# An antibody Fv against a Mycoplasma haemofelis HsdS domain

The starting design was an antibody Fv, modelled against the type I restriction enzyme specificity HsdS domain protein of Mycoplasma haemofelis. All structures and outcomes here are computed, and real binding may differ.

Target: MSFSKETQDVRYLKFGDVCKIRSGTRFYPQFQTNSGFPIVRVKNIRDGQITTEGLSYCDPKNHNSAIIRQGDIVMARAGRTGVVGINLTGREFFFNENVFKLVPNRRFVTSRYLYLFLSRHQDIKTKLKG

Starting design: VH: QVQLQQSRAELARPGASVKMSCKASGYTFTSHAMQWVKQRPGQALEWIGYISPLIGFTKNNQKFKDKATLTADKSSSTAYMQLSSLTSDDSAVYYCARIGAYKDYWGQGTTLTVSS VL: DIVLTQSPAILSVTPGDSVSLSCRASQSVGAALHWYQQRSHESPRLLITYVTLRASGIPSRFSGNGSGTDFTLNINSVETEDFGMYFCQQTYSTPWTFGGGTKLEIK

The two are predicted to dock like this:
């Protein structure tokens, strides 16, 4: 996946060269609890950020799940596909299978740049919908 | 071996400003928020706010909006809090903390005394 | 702001007693309720996160329960190192707030 230039010295990189994608963990509804470690779902990605209303929870003892840390960028994989959010909540979360965590290649991009770029480019959101 | 080392006790006059530090080691500084908490003697803890060192984003308790300014220096892995327009109500111990999923790390606290 | 009311303010016990500390929220905080211990002249330390999850290294005599607005920290068979202050905290909505604390002291 290549991005358009702003100058005459433009280099084209595939999306996979600038960041990696990590999928979330499947969270079965029958194991949802009223307490435990919070899980981000697509409904928690709003207005370019992660929101904490209506979080799902699980017992983390039996989960080997990736964690959304402060400043991490997530993207909806299903539902509102391509919607992005940055974690500015001060909290950490698991995330389910309908959410991607984007890991920038620090040689080429920062998390802030990647977030701004993805939030403004509908074409990239559409391609990630599949 | 995460460690948060806070700066030494401060003595200040009313109306002055102070800037205290919290030096982090043993983890990737930019991957975690840094919290700041106030505790007056014999009283409860009070959340001041947090900073995301990666992008400099801060979220402050509205009570401290004009009192506390949170910054971070990525190159030295150090978070800072500046308190302005000091009054005796600002006399307290101030903690920095990194609070994660199952484990928290706290600095040792910086005592601020504001007296005339 | 969400107010957390802890009771009792002071709890005097003999080592070996079992106790329960209450934290009541002014509105629902879901499961975003945490418990901290602070011994005299020490920094706070996390005991219980998200109502029921013991933090790393916390002994099993500490447990938590509750939901919504009413939460309890239980200490089964109090030990001498358990005396000190206990605070609840909510992280459901900013500003994050702490309760006023319960002092656990020797009888």
């Amino acid at each position: 996946m290549s991005f358009s230039k702003e100058t005459q010295d433009v280099r084209y990189l595939k999306f996979g060269d600038v960041c990696k994608i990590r999928s979330g963990t499947r969270f079965y509804p029958q194991f949802q609890t009223n307490s435990g470690f919070p899980i981000v779902r697509v409904k928690n990605i709003r207005d370019g950020q992660i929101t904490t209303e209506g979080l799902s929870y699980c017992d983390p003892k039996n989960h080997n799940s990736a964690i959304i840390r402060q400043g991490d960028i997530v993207m909806a994989r299903a539902g509102r596909t391509g919607v992005v959010g940055i974690n500015l909540t001060g909290r950490e979360f698991f995330f389910n299978e309908n959410v991607f965590k984007l890991v920038p290649n620090r040689r080429f991009v920062t998390s802030r740049y990647l977030y701004l770029f993805l939030s403004r480019h509908q074409d990239i959101k559409t391609k990630l919908k599949g | 071996q995460v460690q948060l080392q806070q700066s030494r006790a401060e003595l200040a006059r009313p109306g002055a400003s102070v800037k205290m530090s919290c030096k982090a080691s043993g983890y990737t500084f930019t991957s975690h928020a840094m919290q700041w908490v106030k505790q007056r003697p014999g009283q409860a803890l009070e959340w001041i706010g947090y900073i995301s060192p990666l992008i400099g984003f801060t979220k402050n308790n509205q009570k401290f909006k004009d009192k506390a300014t949170l910054t971070a220096d990525k190159s030295s892995s150090t978070a800072y809090m500046q308190l302005s327009s000091l009054t005796s109500d600002d006399s307290a111990v101030y903690y920095c903390a990194r609070i994660g999923a199952y484990k928290d790390y706290w600095g040792q606290g910086t005592t601020l005394t504001v007296s005339s | 702001d969400i107010v957390l009311t802890q009771s009792p303010a002071i709890l005097s016990v003999t080592p070996g007693d079992s106790v329960s500390l209450s934290c009541r929220a002014s509105q629902s905080v879901g499961a975003a309720l945490h418990w901290y211990q602070q011994r005299s002249h020490e920094s706070p330390r996390l005991l219980i996160t998200y109502v029921t999850l013991r933090a790393s290294g916390i002994p099993s005599r500490f447990s938590g329960n509750g939901s919504g607005t009413d939460f309890t920290l239980n200490i089964n068979s109090v030990e001498t190192e358990d005396f000190g202050m206990y605070f609840c905290q909510q992280t459901y909505s900013t500003p994050w707030t702490f309760g006023g604390g319960t002092k656990l002291e020797i009888k």

Residues are numbered sequentially along each chain, not by an antibody numbering scheme, and binder residues are labelled VH or VL.

The Fv sat across several target loops and their adjoining strands. CDR-L1 and CDR-L2 lay against target S35 through P38 and nearby Y57. CDR-H1 faced target R69, Q70 and E92, while CDR-H2 covered Q70, G71 and the stretch from L88 to G90. Between them, CDR-H3 reached target F37, P60 and E92, and CDR-L3 met G90 and R91. Each mutant carried one swap, made on the best design so far and compared with it.

## CDR-L2 and the target's S35 loop

The predicted effect of VL T52→L on binding was negative. The threonine had made a hydrogen bond to target S35, and with leucine in its place the model could not settle on a reliable pose. Leucine is larger and has no hydroxyl, so a small polar side chain is probably a better partner for this serine. The starting design was kept.

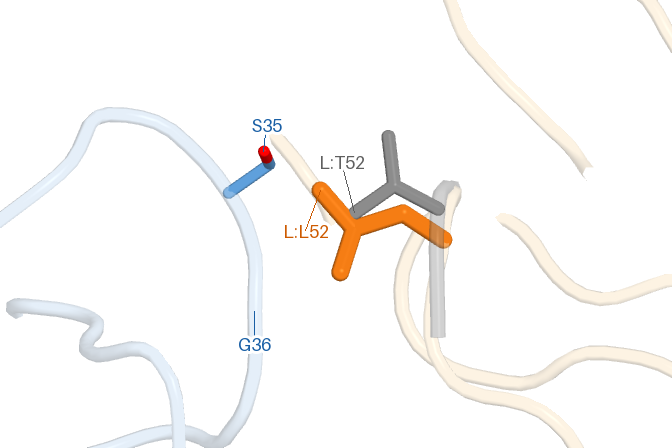
VL T52→L beside target S35 and G36, with the old side chain in gray, the new one in orange and target residues in blue. Here and below, any dashes link polar atoms that lie close in one sampled model; only those that persist from model to model count as bonds in the text.

Were the binder to take on VL Y50→L, the expected result would be a large loss of binding. This tyrosine had lain against target G36, F37, P38 and Y57 and hydrogen-bonded to R91, while its backbone paired with that of G36. The mutant could not be placed with confidence and was dropped. Leucine offers neither a broad, flat ring nor a polar tip, and losing both at once plausibly removed an anchor.

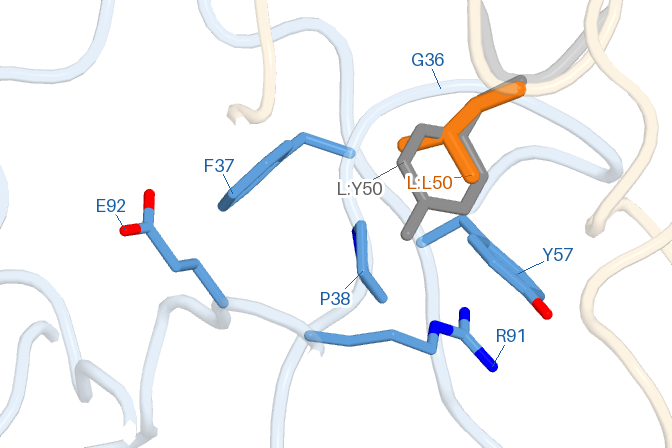
VL Y50→L, laid onto the earlier design's pose, with target G36, F37, P38, Y57, R91 and E92.

In silico, VL V51→Y lowered affinity for the target. The valine had rested against target S35, and the tyrosine mutant again gave no dependable pose. A likely reading is that a large ring did not fit where the two loops approached closely, although without a pose no clash could be confirmed. CDR-L2 stayed as it was.

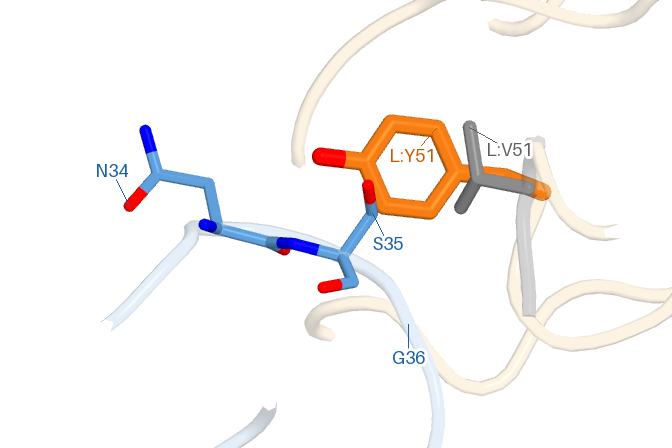
VL V51→Y, laid onto the earlier design's pose, with target N34, S35 and G36.

## VH around target R69, E92 and L88

VH H32→Y was predicted to come out level with the best design so far. The histidine had leaned on target R69 and hydrogen-bonded to E92. Tyrosine instead hydrogen-bonded to R69 and lay against both residues, and the backbone of neighbouring VH S31 gained a hydrogen bond to that of target Q70. One polar ring seems to have replaced another in an even trade, and the histidine was retained.

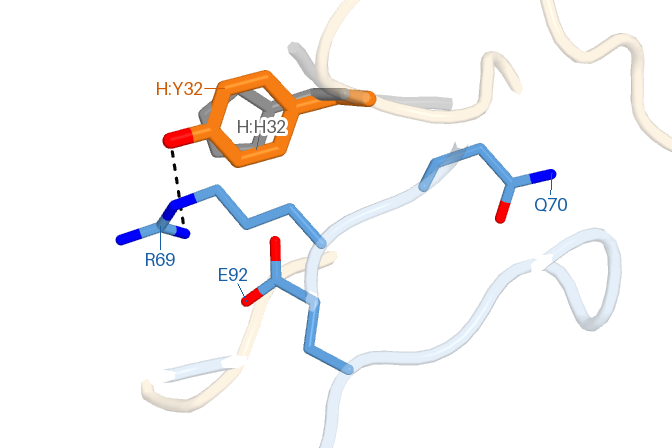
VH H32→Y with target R69, Q70 and E92.

The computed verdict on VH G100→K was that it made little difference. The glycine had only grazed target E92. One might expect a lysine to pair with that glutamate, but its positive charge ended up near target R69, which is also positive. Any repulsion was apparently mild or offset, perhaps because both side chains are flexible. The swap was not kept.

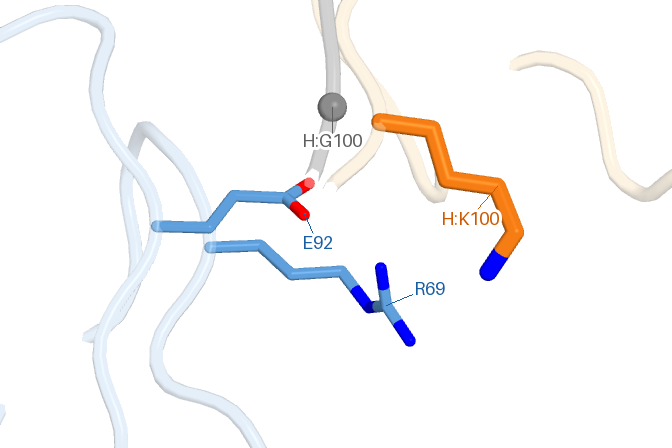
VH G100→K with target R69 and E92.

The modelled effect of VH Y50→I on binding was neutral. The tyrosine had hydrogen-bonded to the backbone of target L88 and T89 and covered L88 through G90, whereas isoleucine kept only the packing against L88. Other contacts shifted too. VH I55 reached target I86, VH A101 settled against E92, and VL H34 met R91. Meanwhile VH H32 lost its hydrogen bond to target E92, and VH S52 and L54 came away from Q70 and G71, respectively.

These gains and losses may have cancelled, which suggests that the tyrosine's hydrogen bonds were dispensable while a hydrophobic side chain still met target L88. The starting design remained the best so far.

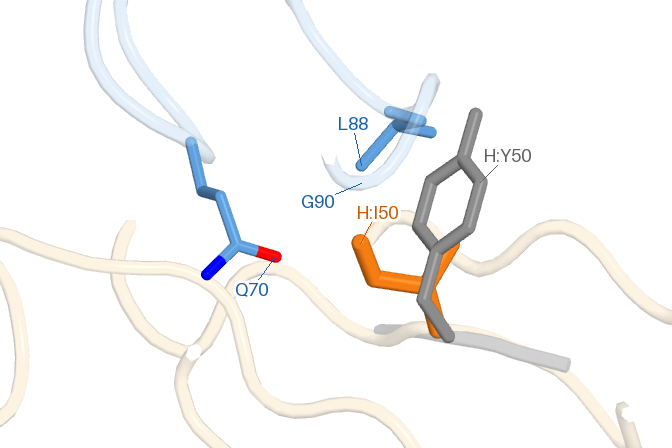
VH Y50→I, with the old binder laid onto the new pose, near target Q70, L88 and G90.

## CDR-L1 and CDR-H2, on opposite flanks

With VL G30→E, the expected result was an improvement in binding. The glycine had made no lasting contact with the target. Glutamate reached across to hydrogen-bond with the backbone of target G54 and with Y57, and it also packed against Y57. Nearby, VL Y92 came to rest on target E53.

A carboxylate is a good acceptor for backbone amides and tyrosine hydroxyls, and the long side chain probably helped by bringing an unused position within reach of such partners. This mutant became the best design so far, and VL E30 was carried forward.

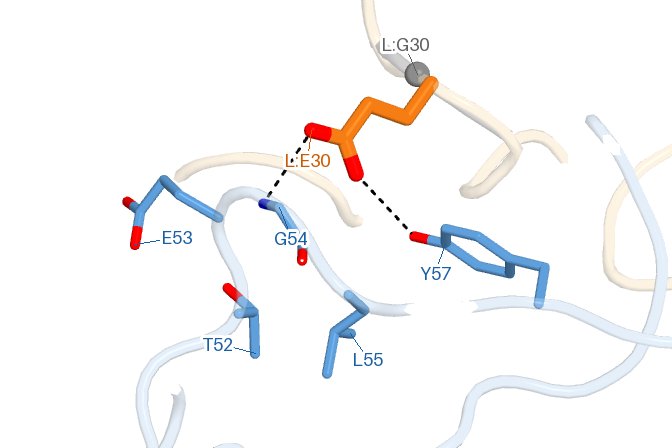
VL G30→E with target T52, E53, G54, L55 and Y57.

In silico, VH Y50→E sharply lowered affinity for the target. The tyrosine's contacts with target L88, T89 and G90 gave way to a complex with no trustworthy pose. Since isoleucine had been tolerated here, losing the ring was unlikely to be the whole cause. More probably, a charged group was costly to bury against a leucine and a stretch of backbone. The tyrosine stayed.

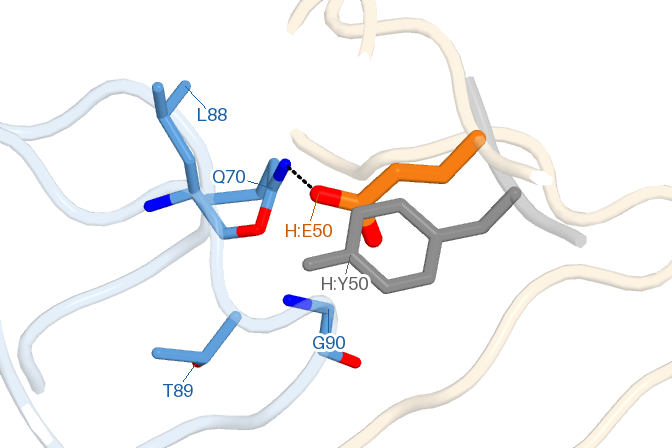
VH Y50→E with target Q70, L88, T89 and G90.

VH F57→I was predicted to fall behind the best design so far. Both phenylalanine and isoleucine packed against target L88, and the mutant even added a contact between VH I99 and target G90, so the contacts alone did not explain the decline. A flat ring may cover the leucine better than a branched side chain does. The swap was discarded.

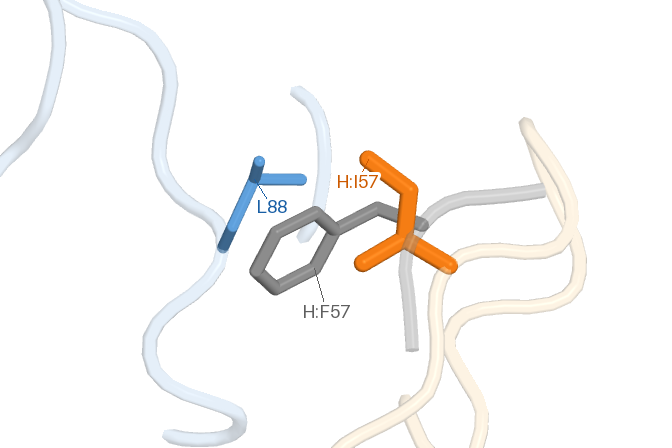
VH F57→I with target L88.

The computed verdict on VL A31→S was unfavorable. Serine touched target S35 and Y57 just as alanine had, but its surroundings changed. VL Y50 lost its backbone hydrogen bond to target G36, VL V51 left S35, and VL Y92 left E53. Packing gained by VH Y102 on target P60 and by VL T91 on R91 evidently did not compensate. The added hydroxyl found no hydrogen-bond partner on the target and may have unsettled a snug fit, so alanine was kept.

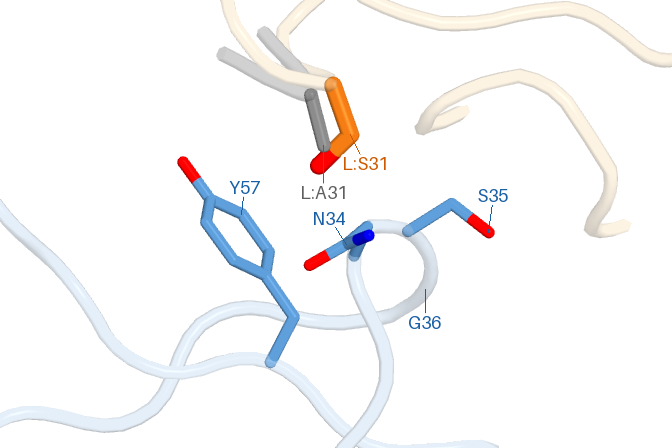
VL A31→S with target N34, S35, G36 and Y57.

## CDR-H2 and target L88

The predicted effect of VH S52→I on binding was positive. Serine had touched only target Q70. Isoleucine kept that contact and extended to L88, while VH Y102 regained the packing on target P60 seen in the starting design. The larger, nonpolar side chain probably filled spare room beside L88, joining VH F57 against that leucine. This mutant, carrying VH S52→I + VL G30→E, became the best design so far and the parent of the mutants that followed.

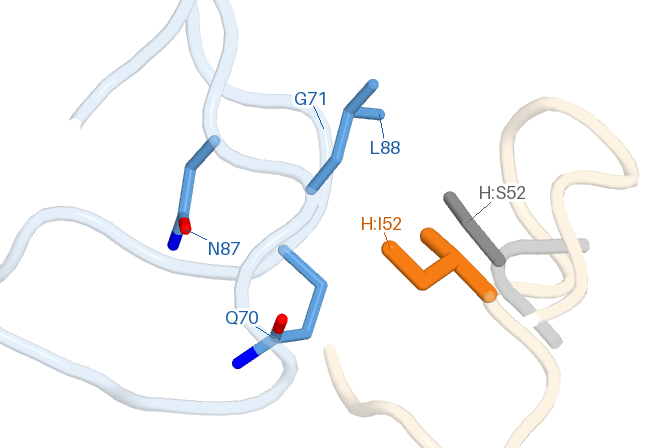
VH S52→I with target Q70, G71, N87 and L88.

Were the binder to take on VH F57→Y, no real change in binding would be expected. Tyrosine lay against target L88 as phenylalanine had, and its hydroxyl added no new contact. Taken with the poorer showing of isoleucine, this suggested that the aromatic ring was the useful feature. Phenylalanine remained in place.

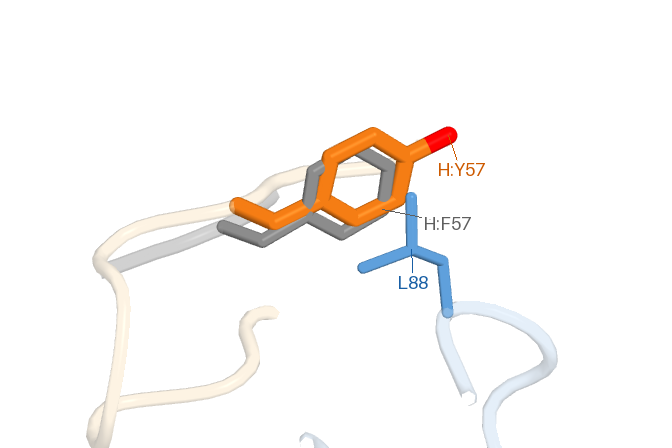
VH F57→Y with target L88.

## CDR-H3 and the surrounding loops

In silico, VH G100→K left the affinity of this newer design essentially unaltered. The glycine's faint contact with target E92 was again replaced by a lysine close to the like charge of R69, and this time VH Y102 also lost its packing on target P60. In both backgrounds the position seemed to have room for a long side chain, but the positive charge earned nothing. Glycine was kept.

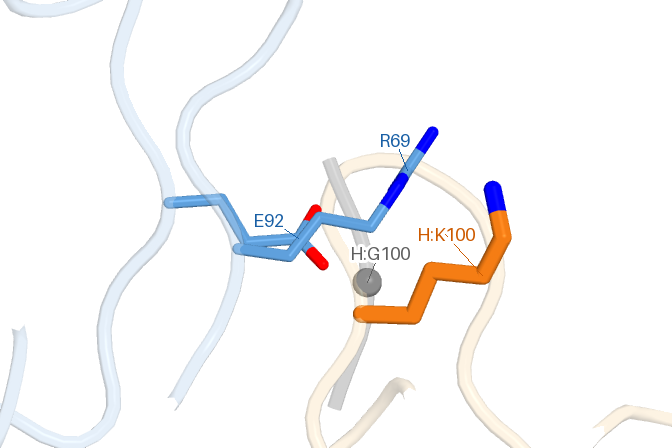
VH G100→K with target R69 and E92.

VH I99→L was predicted to run level with the best design so far. Isoleucine had brushed target G90 and E92, and leucine brushed only E92. The two are equal in size and similarly hydrophobic, and with so little target contact, moving the branch point presumably mattered little. The swap was not adopted.

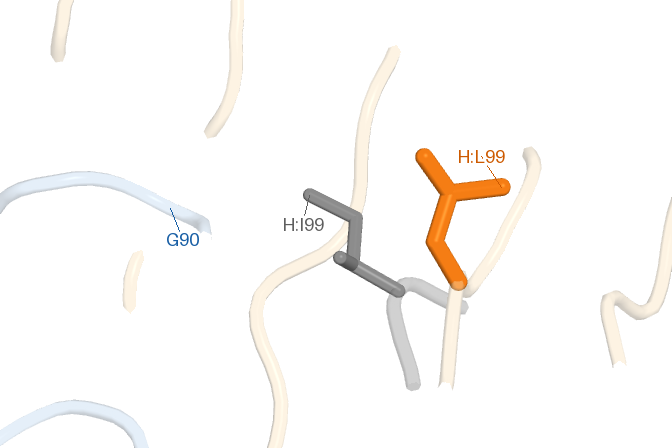
VH I99→L with target G90.

The computed verdict on VH I55→S was strongly detrimental. In the best design so far, the isoleucine had made only glancing contact with target G71, I86, L88 and R112, yet the serine mutant had no convincing pose. Such light contacts did not readily account for so large a drop. The isoleucine, which was retained, may have sheltered the hydrophobic patch around target L88 or helped CDR-H2 hold its shape.

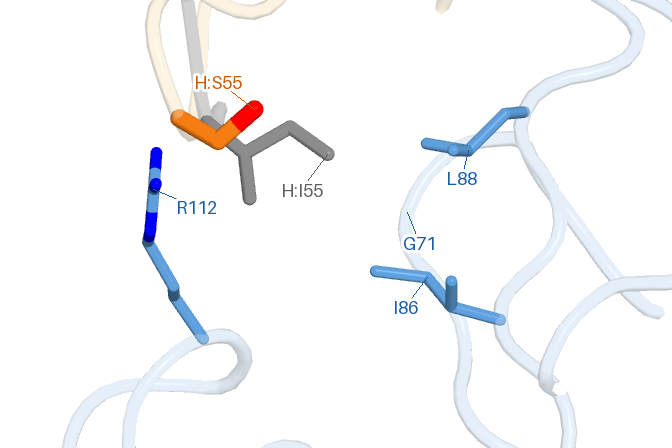
VH I55→S with target G71, I86, L88 and R112.

The modelled effect of VL W96→F on binding was negative. Tryptophan had pressed against target G90, whereas the smaller phenylalanine only skimmed T89 and G90. VL T52 also lost its packing on target S35, as did VL Y92 on E53. Glycine has no side chain to meet a partner halfway, so the larger ring was probably needed to span the gap. Tryptophan stayed.

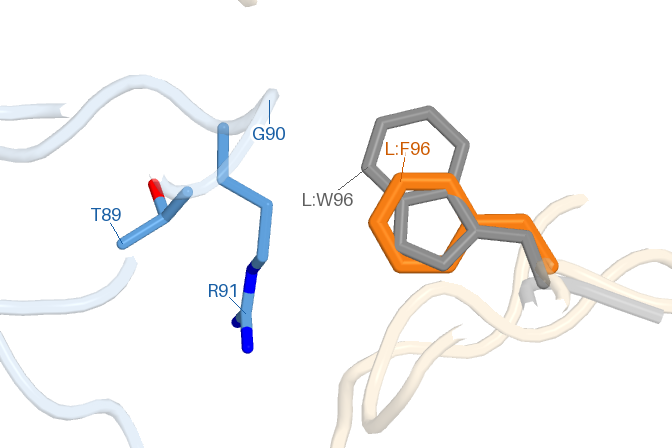
VL W96→F with target T89, G90 and R91.

With VH H32→Y in this background, the expected result was no appreciable change in binding. By now the histidine was only loosely in touch with target R69, Q70 and E92. Tyrosine once more hydrogen-bonded to R69 and packed against R69 and E92, and the contacts did not show why this closer fit brought no benefit. Polar contacts often gain little because they replace bonds to water. The histidine was kept.

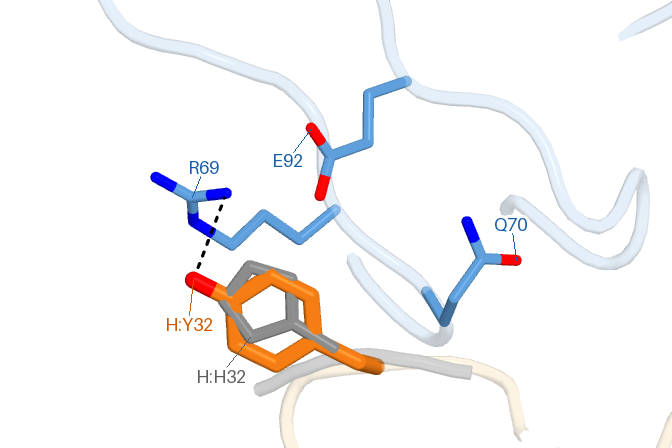
VH H32→Y with target R69, Q70 and E92.

## The interface as a whole

The best design overall carried VH S52→I + VL G30→E. It was predicted to bind far better than the starting design, and its interface was modelled with confidence.

Final design: VH: QVQLQQSRAELARPGASVKMSCKASGYTFTSHAMQWVKQRPGQALEWIGYIIPLIGFTKNNQKFKDKATLTADKSSSTAYMQLSSLTSDDSAVYYCARIGAYKDYWGQGTTLTVSS VL: DIVLTQSPAILSVTPGDSVSLSCRASQSVEAALHWYQQRSHESPRLLITYVTLRASGIPSRFSGNGSGTDFTLNINSVETEDFGMYFCQQTYSTPWTFGGGTKLEIK

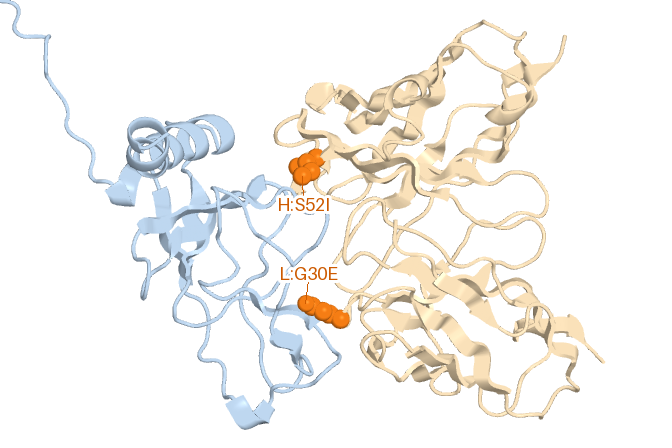
The whole final complex, with the target in pale blue, the binder in pale orange and the side chains that differ from the start as orange spheres.

On the VL side, the predictions favor a tyrosine at VL 50 spread over target G36 through P38 and Y57, with a hydrogen bond to R91. Around target S35 they favor compact residues: alanine at VL 31, valine at VL 51 and threonine at VL 52. Glutamate at VL 30 suits the backbone of target G54 and the side chain of Y57, and tryptophan at VL 96 supplies the reach to G90.

On the VH side, they favor hydrophobic cover around target L88, with isoleucine at VH 52 and 55, an aromatic ring at VH 57, and tyrosine or isoleucine at VH 50. The swaps tried at VH 32, 99 and 100, near target R69 and E92, made little predicted difference.

The changes to avoid, according to the predictions, are added bulk at VL 51 or 52, a hydroxyl at VL 31, a negative charge at VH 50, a small polar residue at VH 55, and smaller side chains in place of the rings at VL 50, VL 96 and VH 57.